Side-chain swaps in a minibinder against NinB protein

The site on NinB protein posed a problem of mixed chemistry: its helices carried leucines, a phenylalanine and a cysteine interspersed with lysines, and polar loop residues lay alongside. A binder at such a surface has to cover nonpolar groups while accommodating the charges next to them. All structures and outcomes here were computed rather than measured, so each effect on binding is a prediction.

Target sequence: MIKDYTLKLSTSTVAINKIKEIVSANPSQDYTLTVVEKSKDRSINANNQQHLWYGQIAKHYGDRTALEVKNFCKDAIGLPLLLNSSKHGDKLEFLLCKLNYYRHSHESKMKLVQCLEVTSLFNTAESKQYMEQMIFYWSDNGVNIKFKEK

Starting binder sequence: MKEEYVGKSIKEVLELLEETYPSAEEMAKELGDYLSELPEEEKDKFLDLLERYYQSKNPTEEERRAIRAFRFLSYVFLHDAKGDWREVYKKVDR

Structure prediction before any mutation:
């Protein structure tokens, strides 16, 4: 079983004690411990992949820009995911309410959502869900996009 | 809408809030209330300023003010920002 913990100087003792608990529970089992720098590179790679997809979708239709595709995806896929975020969801809901977001026309929502942080606020799991839902949504619309492994 | 905001431009309201509230949280709450209670025509003008900001190589002061207000509001709520509003301005200005 793989467990991911965020390691900080202030919590390093807690992490060490968790490791001891795991090993002690099954002392005849060998474990691999991997420590990696918590990486902006994964977030940057996810953003790069998403922007390549917006371009591919735009080329497929020919009548819209990559930016227009991005704004549509932020509204249709991104906002629902961020609204379910334990960290951002209630704050986002309050902000959208103050902006009367869902009472605006589609055109006005595209202007508003272009200015909002959405995908940049995702944690790793939410970024994965966003990209998986993009693949599903666009496949249903005849556009096959895929993850690039690594 | 508070009586003191009625009939004021976003510039005038921001100046009043900056003089009245040191806390980013309180300032953002008041700004949000002001924007949400604007007549639809004034909300549409605000949206147009945001759009013009992104279309302009040399945004006007009014356009820069609108985008700063929007970014301030969204940053404070989405990041649960606390403390002095001046510190938040540093984060949202480019």
């Amino acid at each position: 079983m793989i467990k991911d913990y965020t390691l900080k100087l202030s919590t390093s003792t807690v992490a060490i004690n968790k490791i001891k608990e795991i090993v002690s529970a099954n002392p005849s089992q060998d474990y691999t411990l991997t420590v990696v720098e918590k990486s902006k590179d994964r977030s940057i790679n996810a953003n790069n992949q998403q922007h390549l997809w917006y371009g591919q979708i735009a080329k497929h239709y020919g009548d819209r820009t990559a930016l227009e595709v991005k704004n549509f995806c932020k509204d249709a896929i991104g906002l629902p995911l961020l609204l379910n975020s334990s960290k951002h969801g209630d704050k986002l809901e309050f902000l959208l309410c103050k902006l009367n977001y869902y009472r605006h026309s589609h055109e006005s929502k595209m202007k508003l959502v272009q200015c909002l942080e959405v995908t940049s606020l995702f944690n790793t799991a939410e970024s994965k869900q966003y990209m998986e839902q993009m693949i599903f949504y666009w496949s249903d619309n005849g556009v096959n996009i895929k993850f690039k492994e690594k | 809408m508070k009586e003191e905001y009625v009939g004021k431009s976003i510039k005038e309201v921001l100046e009043l809030l900056e003089e009245t509230y040191p806390s980013a949280e309180e300032m953002a709450k008041e700004l949000g209330d002001y924007l949400s209670e604007l007549p639809e025509e004034e909300k549409d003008k605000f949206l147009d300023l945001l759009e013009r900001y992104y279309q302009s190589k040399n945004p006007t002061e009014e356009e820069r003010r609108a985008i700063r207000a929007f970014r301030f509001l969204s940053y404070v709520f989405l990041h649960d920002a606390k403390g002095d509003w001046r510190e938040v301005y540093k984060k949202v200005d480019r």

In the 94-residue starting binder, helix 4 lay against a largely nonpolar stretch of the target that included F94, L95, L99, C115 and L116. Helix 3 met target K111, L112 and C115, and helix 2 reached target K98. Each candidate carried one swap in the binder and was compared with the baseline, the best design up to that point.

G32A, in helix 2, was predicted to weaken binding greatly. The glycine had only grazed target K98, and with alanine the binder could not be placed reliably on the target. There may have been no room for even a methyl group, although the contacts did not establish this.

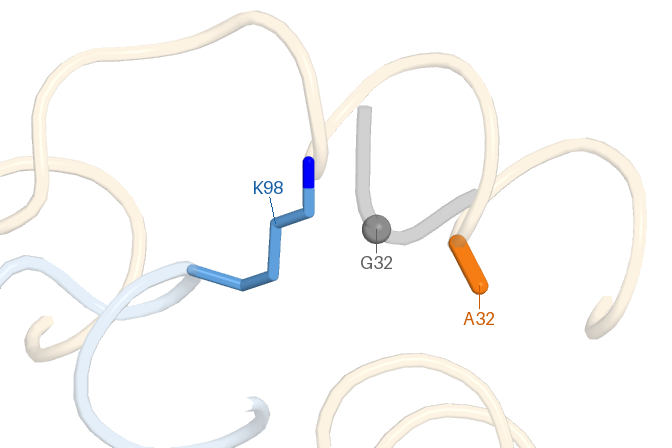
G32A overlaid on the baseline pose near target K98, with the old residue in gray, the new one in orange and target residues in blue. These views use one predicted model apiece and draw its polar contacts as dashes; only those that persist from model to model count as bonds in the text.

S74V, in helix 4, was computed to be highly unfavorable. The serine had made marginal contact with target L95 and L116, and the valine candidate gave no dependable bound arrangement. Although valine matches leucines in chemistry, its branched side chain may have been too bulky for this spot.

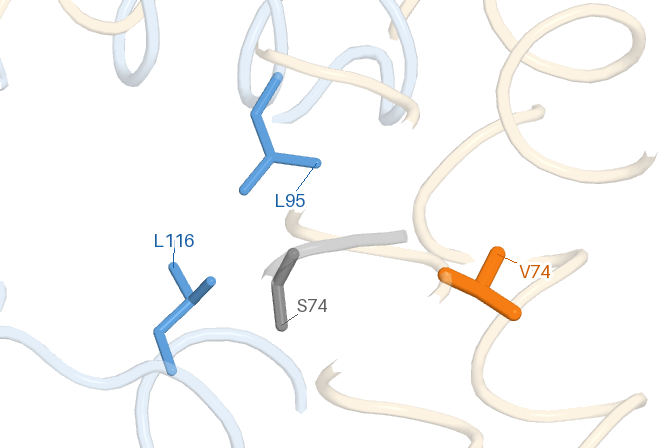
S74V superimposed on the baseline pose, with target L95 and L116.

With S36W, in helix 2, the modelled interaction was essentially unchanged, and the starting design remained the baseline. Tryptophan rested against target K98 as serine had, while binder L73 lost its contact with target L95. The much larger ring found no additional partner.

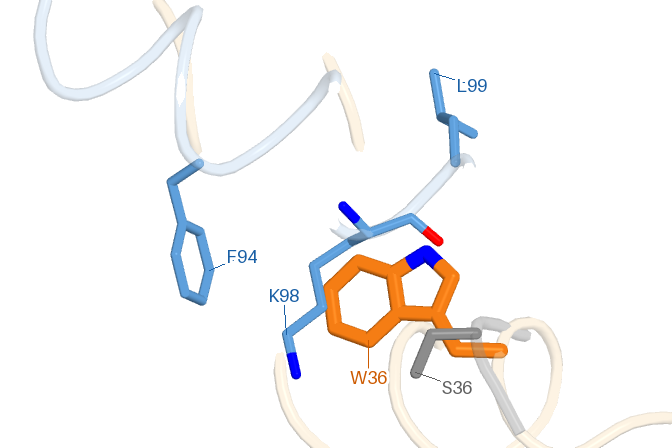
S36W beside target F94, K98 and L99.

F77I, in helix 4, was predicted to strengthen binding greatly. Phenylalanine had leaned on target F94 alone, whereas isoleucine fitted against K91, F94 and L95, and binder L47 also gained contact with target S108. The compact, branched side chain probably nested among these residues better than a flat ring could. This candidate became the baseline.

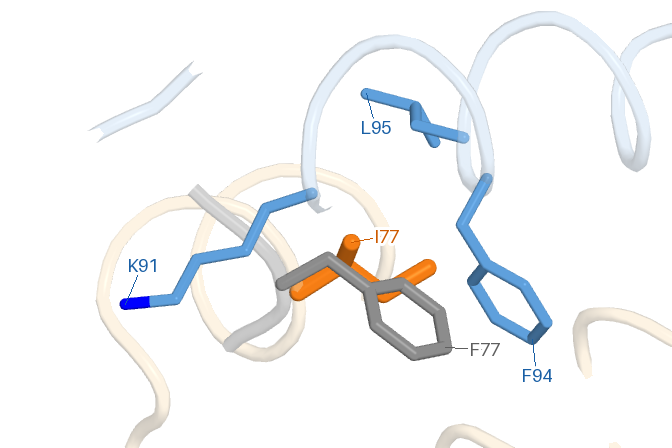
F77I with target K91, F94 and L95.

D80A, in the loop after helix 4, was expected neither to help nor to hurt and was not kept. Aspartate in the baseline only brushed target K91, as did alanine. Despite the nearby positive charge, the carboxylate appeared to contribute little.

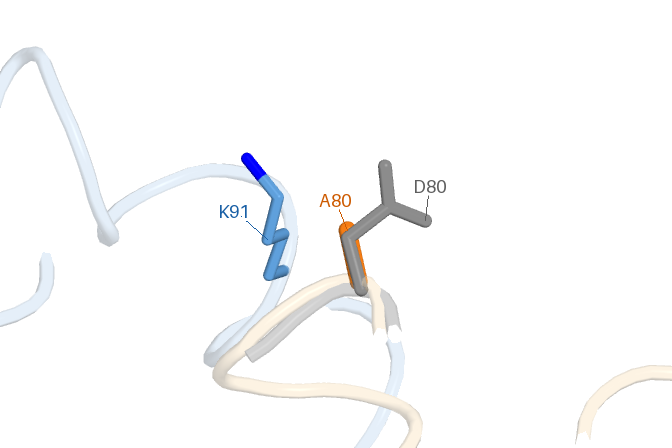
D80A near target K91.

The modelled interaction got weaker with F70E, in helix 4. The phenylalanine ring had lain against target L99, L112, C115 and L116, and glutamate retained only C115. Lost nonpolar contact, together with the cost of bringing a charge close to leucines, was the likely cause.

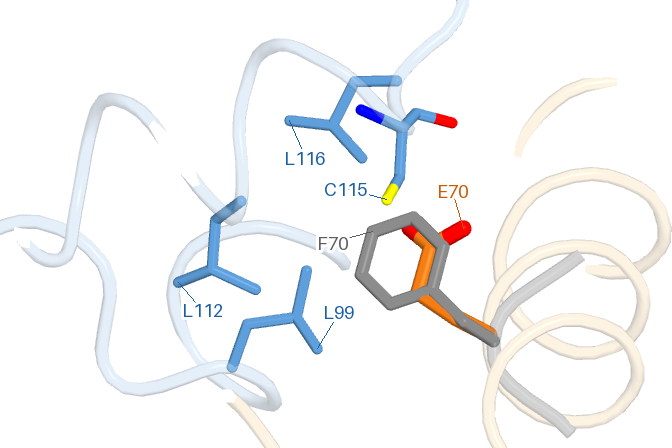
F70E facing target L99, L112, C115 and L116.

I77K was expected to hurt severely. The isoleucine had been seated against target K91, F94 and L95, and with lysine no credible complex emerged. A positive charge would presumably have been poorly solvated beside F94 and L95 and repelled by K91, so isoleucine stayed.

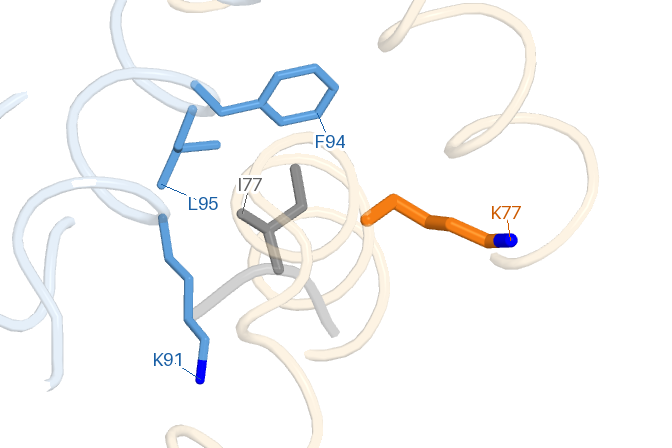
I77K overlaid on the baseline pose, with target K91, F94 and L95.

H79N, at the end of helix 4, was computed to be strongly unfavorable. Histidine had both hydrogen-bonded to target E117 and rested against it, while asparagine held no stable contact with the target. Asparagine can also donate a hydrogen bond, so the result suggested that the reach and shape of the ring mattered.

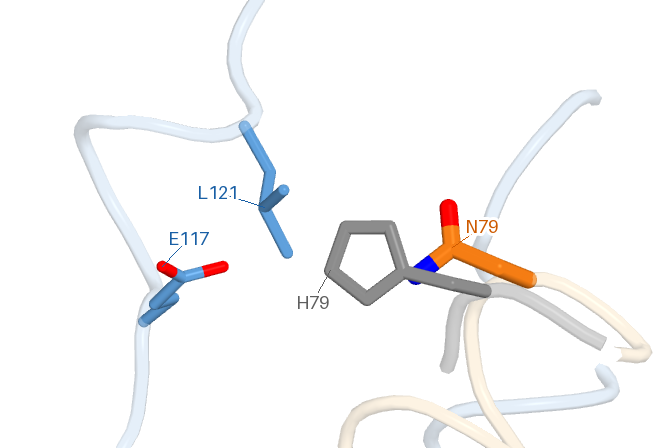
H79N with target E117 and L121.

S36N left predicted binding about where it was, and serine was retained. The asparagine formed a hydrogen bond to the backbone of target K98 in place of serine's packing against that residue. A new hydrogen bond often just replaces one made to water, which may explain the lack of benefit.

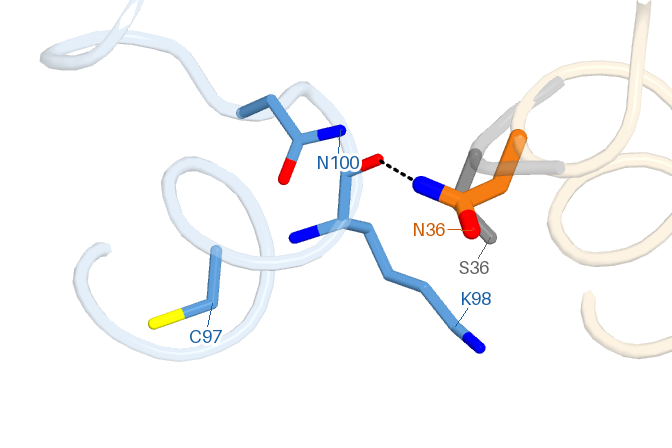
S36N beside target C97, K98 and N100.

F70Y was predicted to weaken binding. Tyrosine preserved the contacts with target L99, L112 and C115 and added a hydrogen bond to the L112 backbone, but it lost L116. The new bond apparently did not repay the altered fit or the cost of removing a hydroxyl from water.

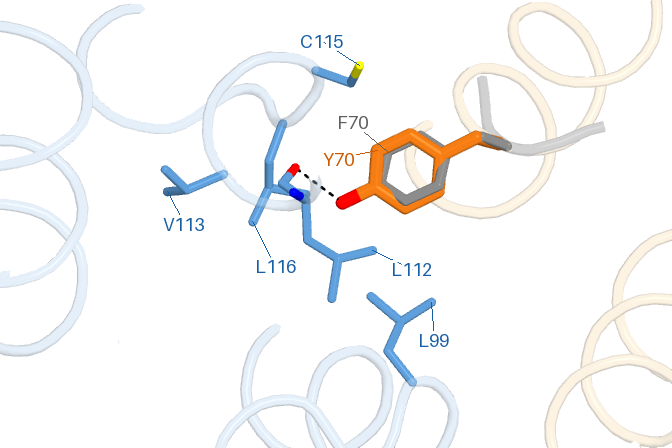
F70Y with target L99, L112, V113, C115 and L116.

With E51R, in helix 3, the modelled interaction got much weaker. Glutamate had lain along target K111 and formed a salt bridge with it. Arginine still touched the lysine but set one positive charge near another, and binder L47 lost target S108. Turning attraction into repulsion was the most plausible explanation.

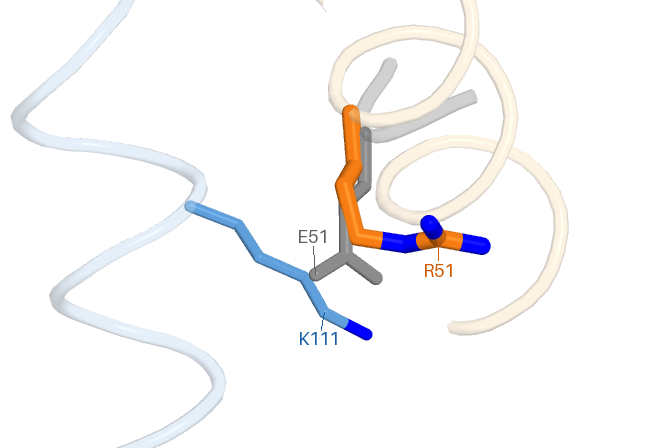
E51R next to target K111.

F70W was computed to be very unfavorable. Tryptophan kept target L99 and L112 and reached L95, but it gave up C115 and L116. The larger ring seemed unable to sit where phenylalanine had. Every replacement at this position lost L116, and only tryptophan also lost C115, which may account for its heavier penalty.

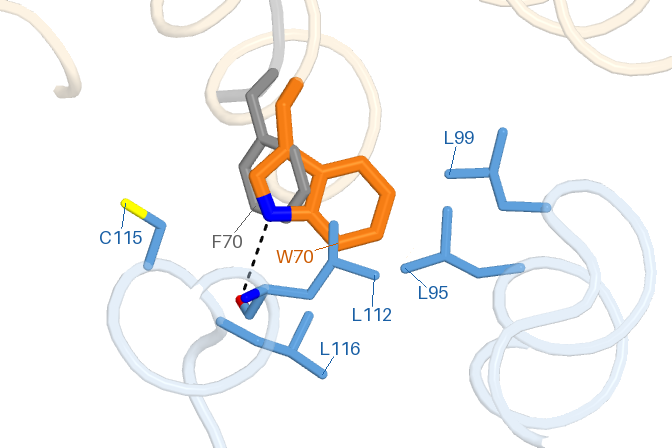
F70W among target L95, L99, L112, C115 and L116.

L73P, within helix 4, was expected to hurt badly. Leucine had been in contact with target L95, and the proline candidate had no well-defined position on the target. Proline lacks the backbone amide hydrogen that a helix uses, so it probably distorted the segment carrying binder F70 and I77 as well as removing the leucine's contact.

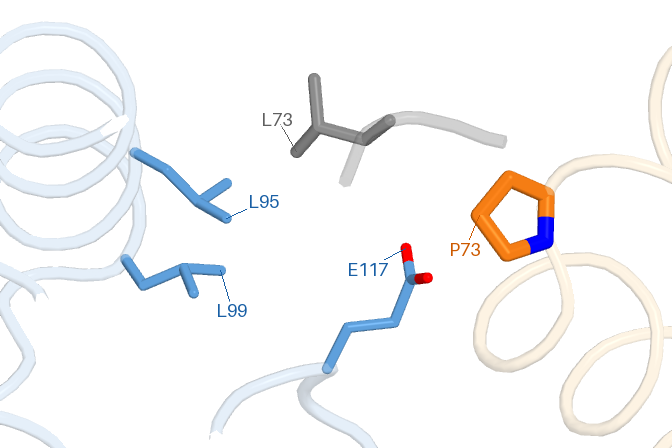
L73P superimposed on the baseline pose, with target L95, L99 and E117.

L50F, in helix 3, was computed to be unfavorable. Both leucine and phenylalanine sat against target C115, so the contacts did not explain the difference. The rigid ring may simply have been harder to accommodate.

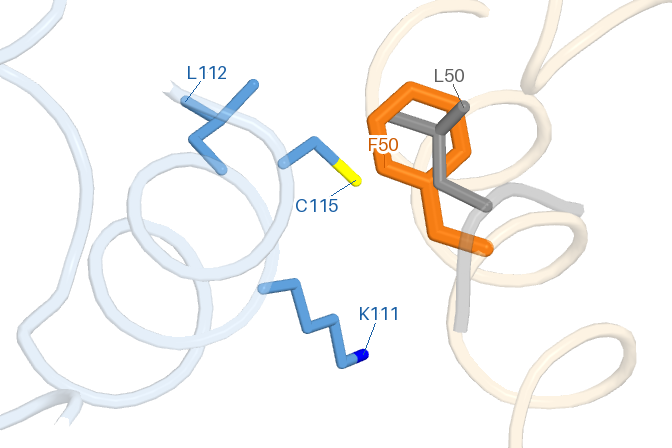
L50F near target K111, L112 and C115.

L47E, also in helix 3, was predicted to weaken binding sharply. Leucine had rested against target S108 and L112. Glutamate maintained the L112 contact and made hydrogen bonds to target H104 and S108. Those bonds probably could not offset the partial burial of a negative charge beside a leucine.

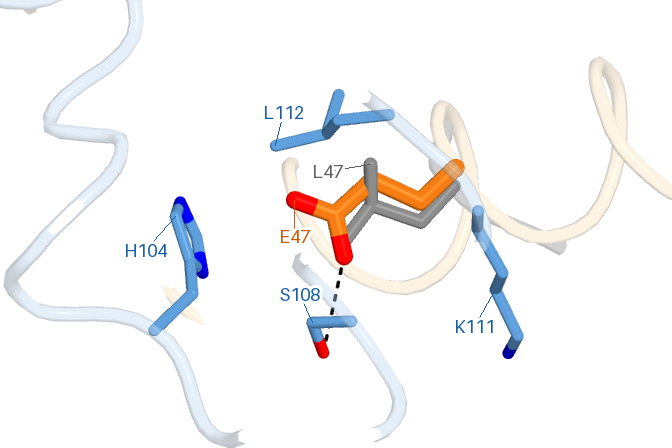
L47E with target H104, S108, K111 and L112.

E51T was expected to hurt. The short, neutral threonine scarcely reached target K111, and the salt bridge disappeared. Elsewhere, binder L47 lost target S108 while binder D80 gained contact with target K91. The penalty was milder than with arginine, consistent with a missing attraction costing less than an added repulsion.

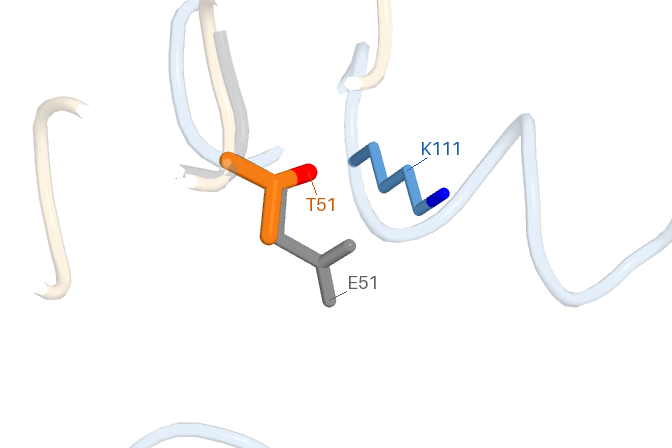
E51T beside target K111.

With K43F, in helix 3, the modelled interaction got stronger. Lysine had only skimmed target N100, whereas phenylalanine settled against H104 and L112. A hydrogen bond also appeared between the backbones of binder S36 and target K98. The ring seemed to extend the nonpolar interface from a position that had been little used. The swap was carried forward with F77I in the new baseline.

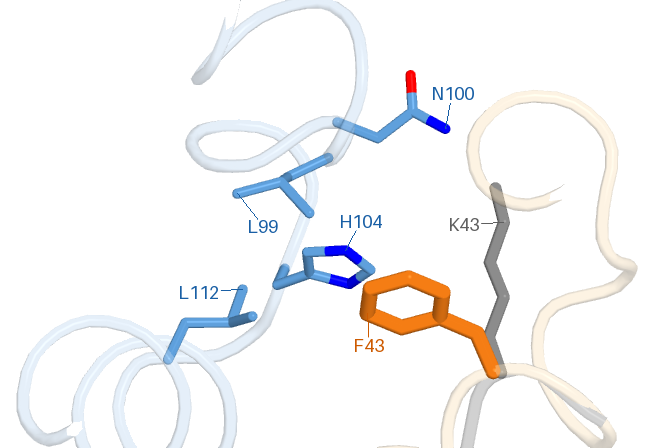
K43F with target L99, N100, H104 and L112.

L47S was computed to be roughly neutral and was not adopted. Serine touched target K111 in place of leucine's partners, S108 and L112, and binder F70 also lost L112. The contacts did not show why these losses were tolerated. Binder F43 may have covered L112 well enough, or the trouble with L47E may have been mainly its charge. Because those two swaps were made on different baselines, the explanations could not be separated.

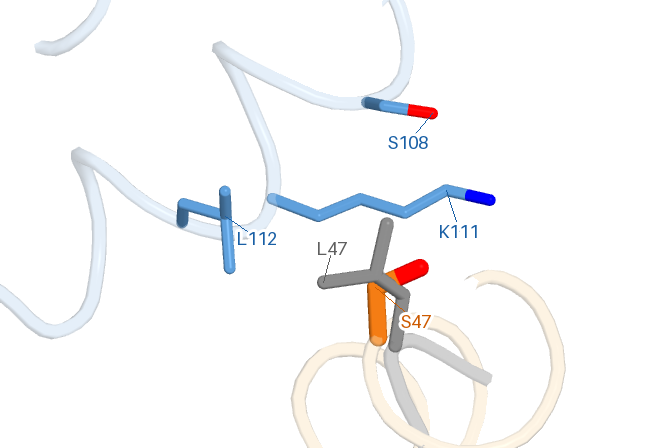
L47S near target S108, K111 and L112.

The best design overall combined F77I and K43F. It was predicted to bind much more strongly than the starting design, and its interface was modelled with confidence.

Final binder sequence: MKEEYVGKSIKEVLELLEETYPSAEEMAKELGDYLSELPEEEFDKFLDLLERYYQSKNPTEEERRAIRAFRFLSYVILHDAKGDWREVYKKVDR

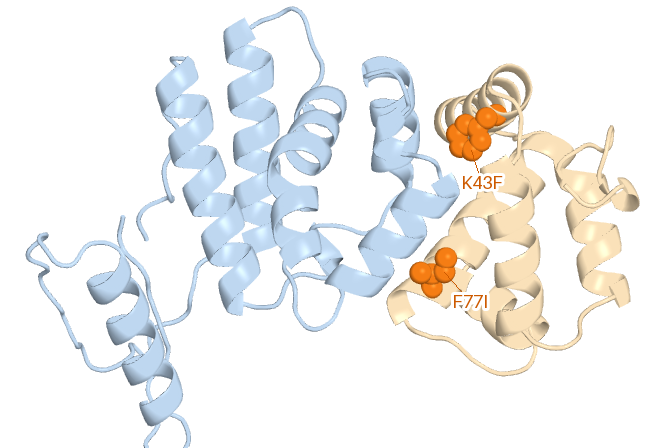
The whole final complex, with the target in pale blue, the binder in pale orange and the side chains changed by K43F and F77I as orange spheres.

Taken together, the predictions favored nonpolar side chains of closely matched shape along binder helix 4. Position 77 did best with isoleucine, against target K91, F94 and L95, and position 70 with phenylalanine, against target L99, L112, C115 and L116. Binder L73 added contact with target L95. On helix 3, the predictions favored phenylalanine at 43, against target H104 and L112, and leucine at 50, against target C115. Binder Y54, I67 and L78 also lay in the interface but were not varied.

The favored polar residues were glutamate at 51, paired with target K111, and histidine at 79, hydrogen-bonded to target E117. Binder D33 and D48 formed salt bridges with target K98 and K111, respectively, though their importance was untested. Positions 36 and 80 tolerated the swaps tried, and position 47 accepted serine with F43 present.

The predictions disfavored lysine at 77, glutamate at 47 or 70, a positive charge opposite target K111, and proline at 73. They also argued against enlarging binder G32, L50, F70 or S74. Added bulk or an extra hydrogen bond did not in itself improve predicted binding, which benefited where a nonpolar side chain appeared to fit the target surface in front of it.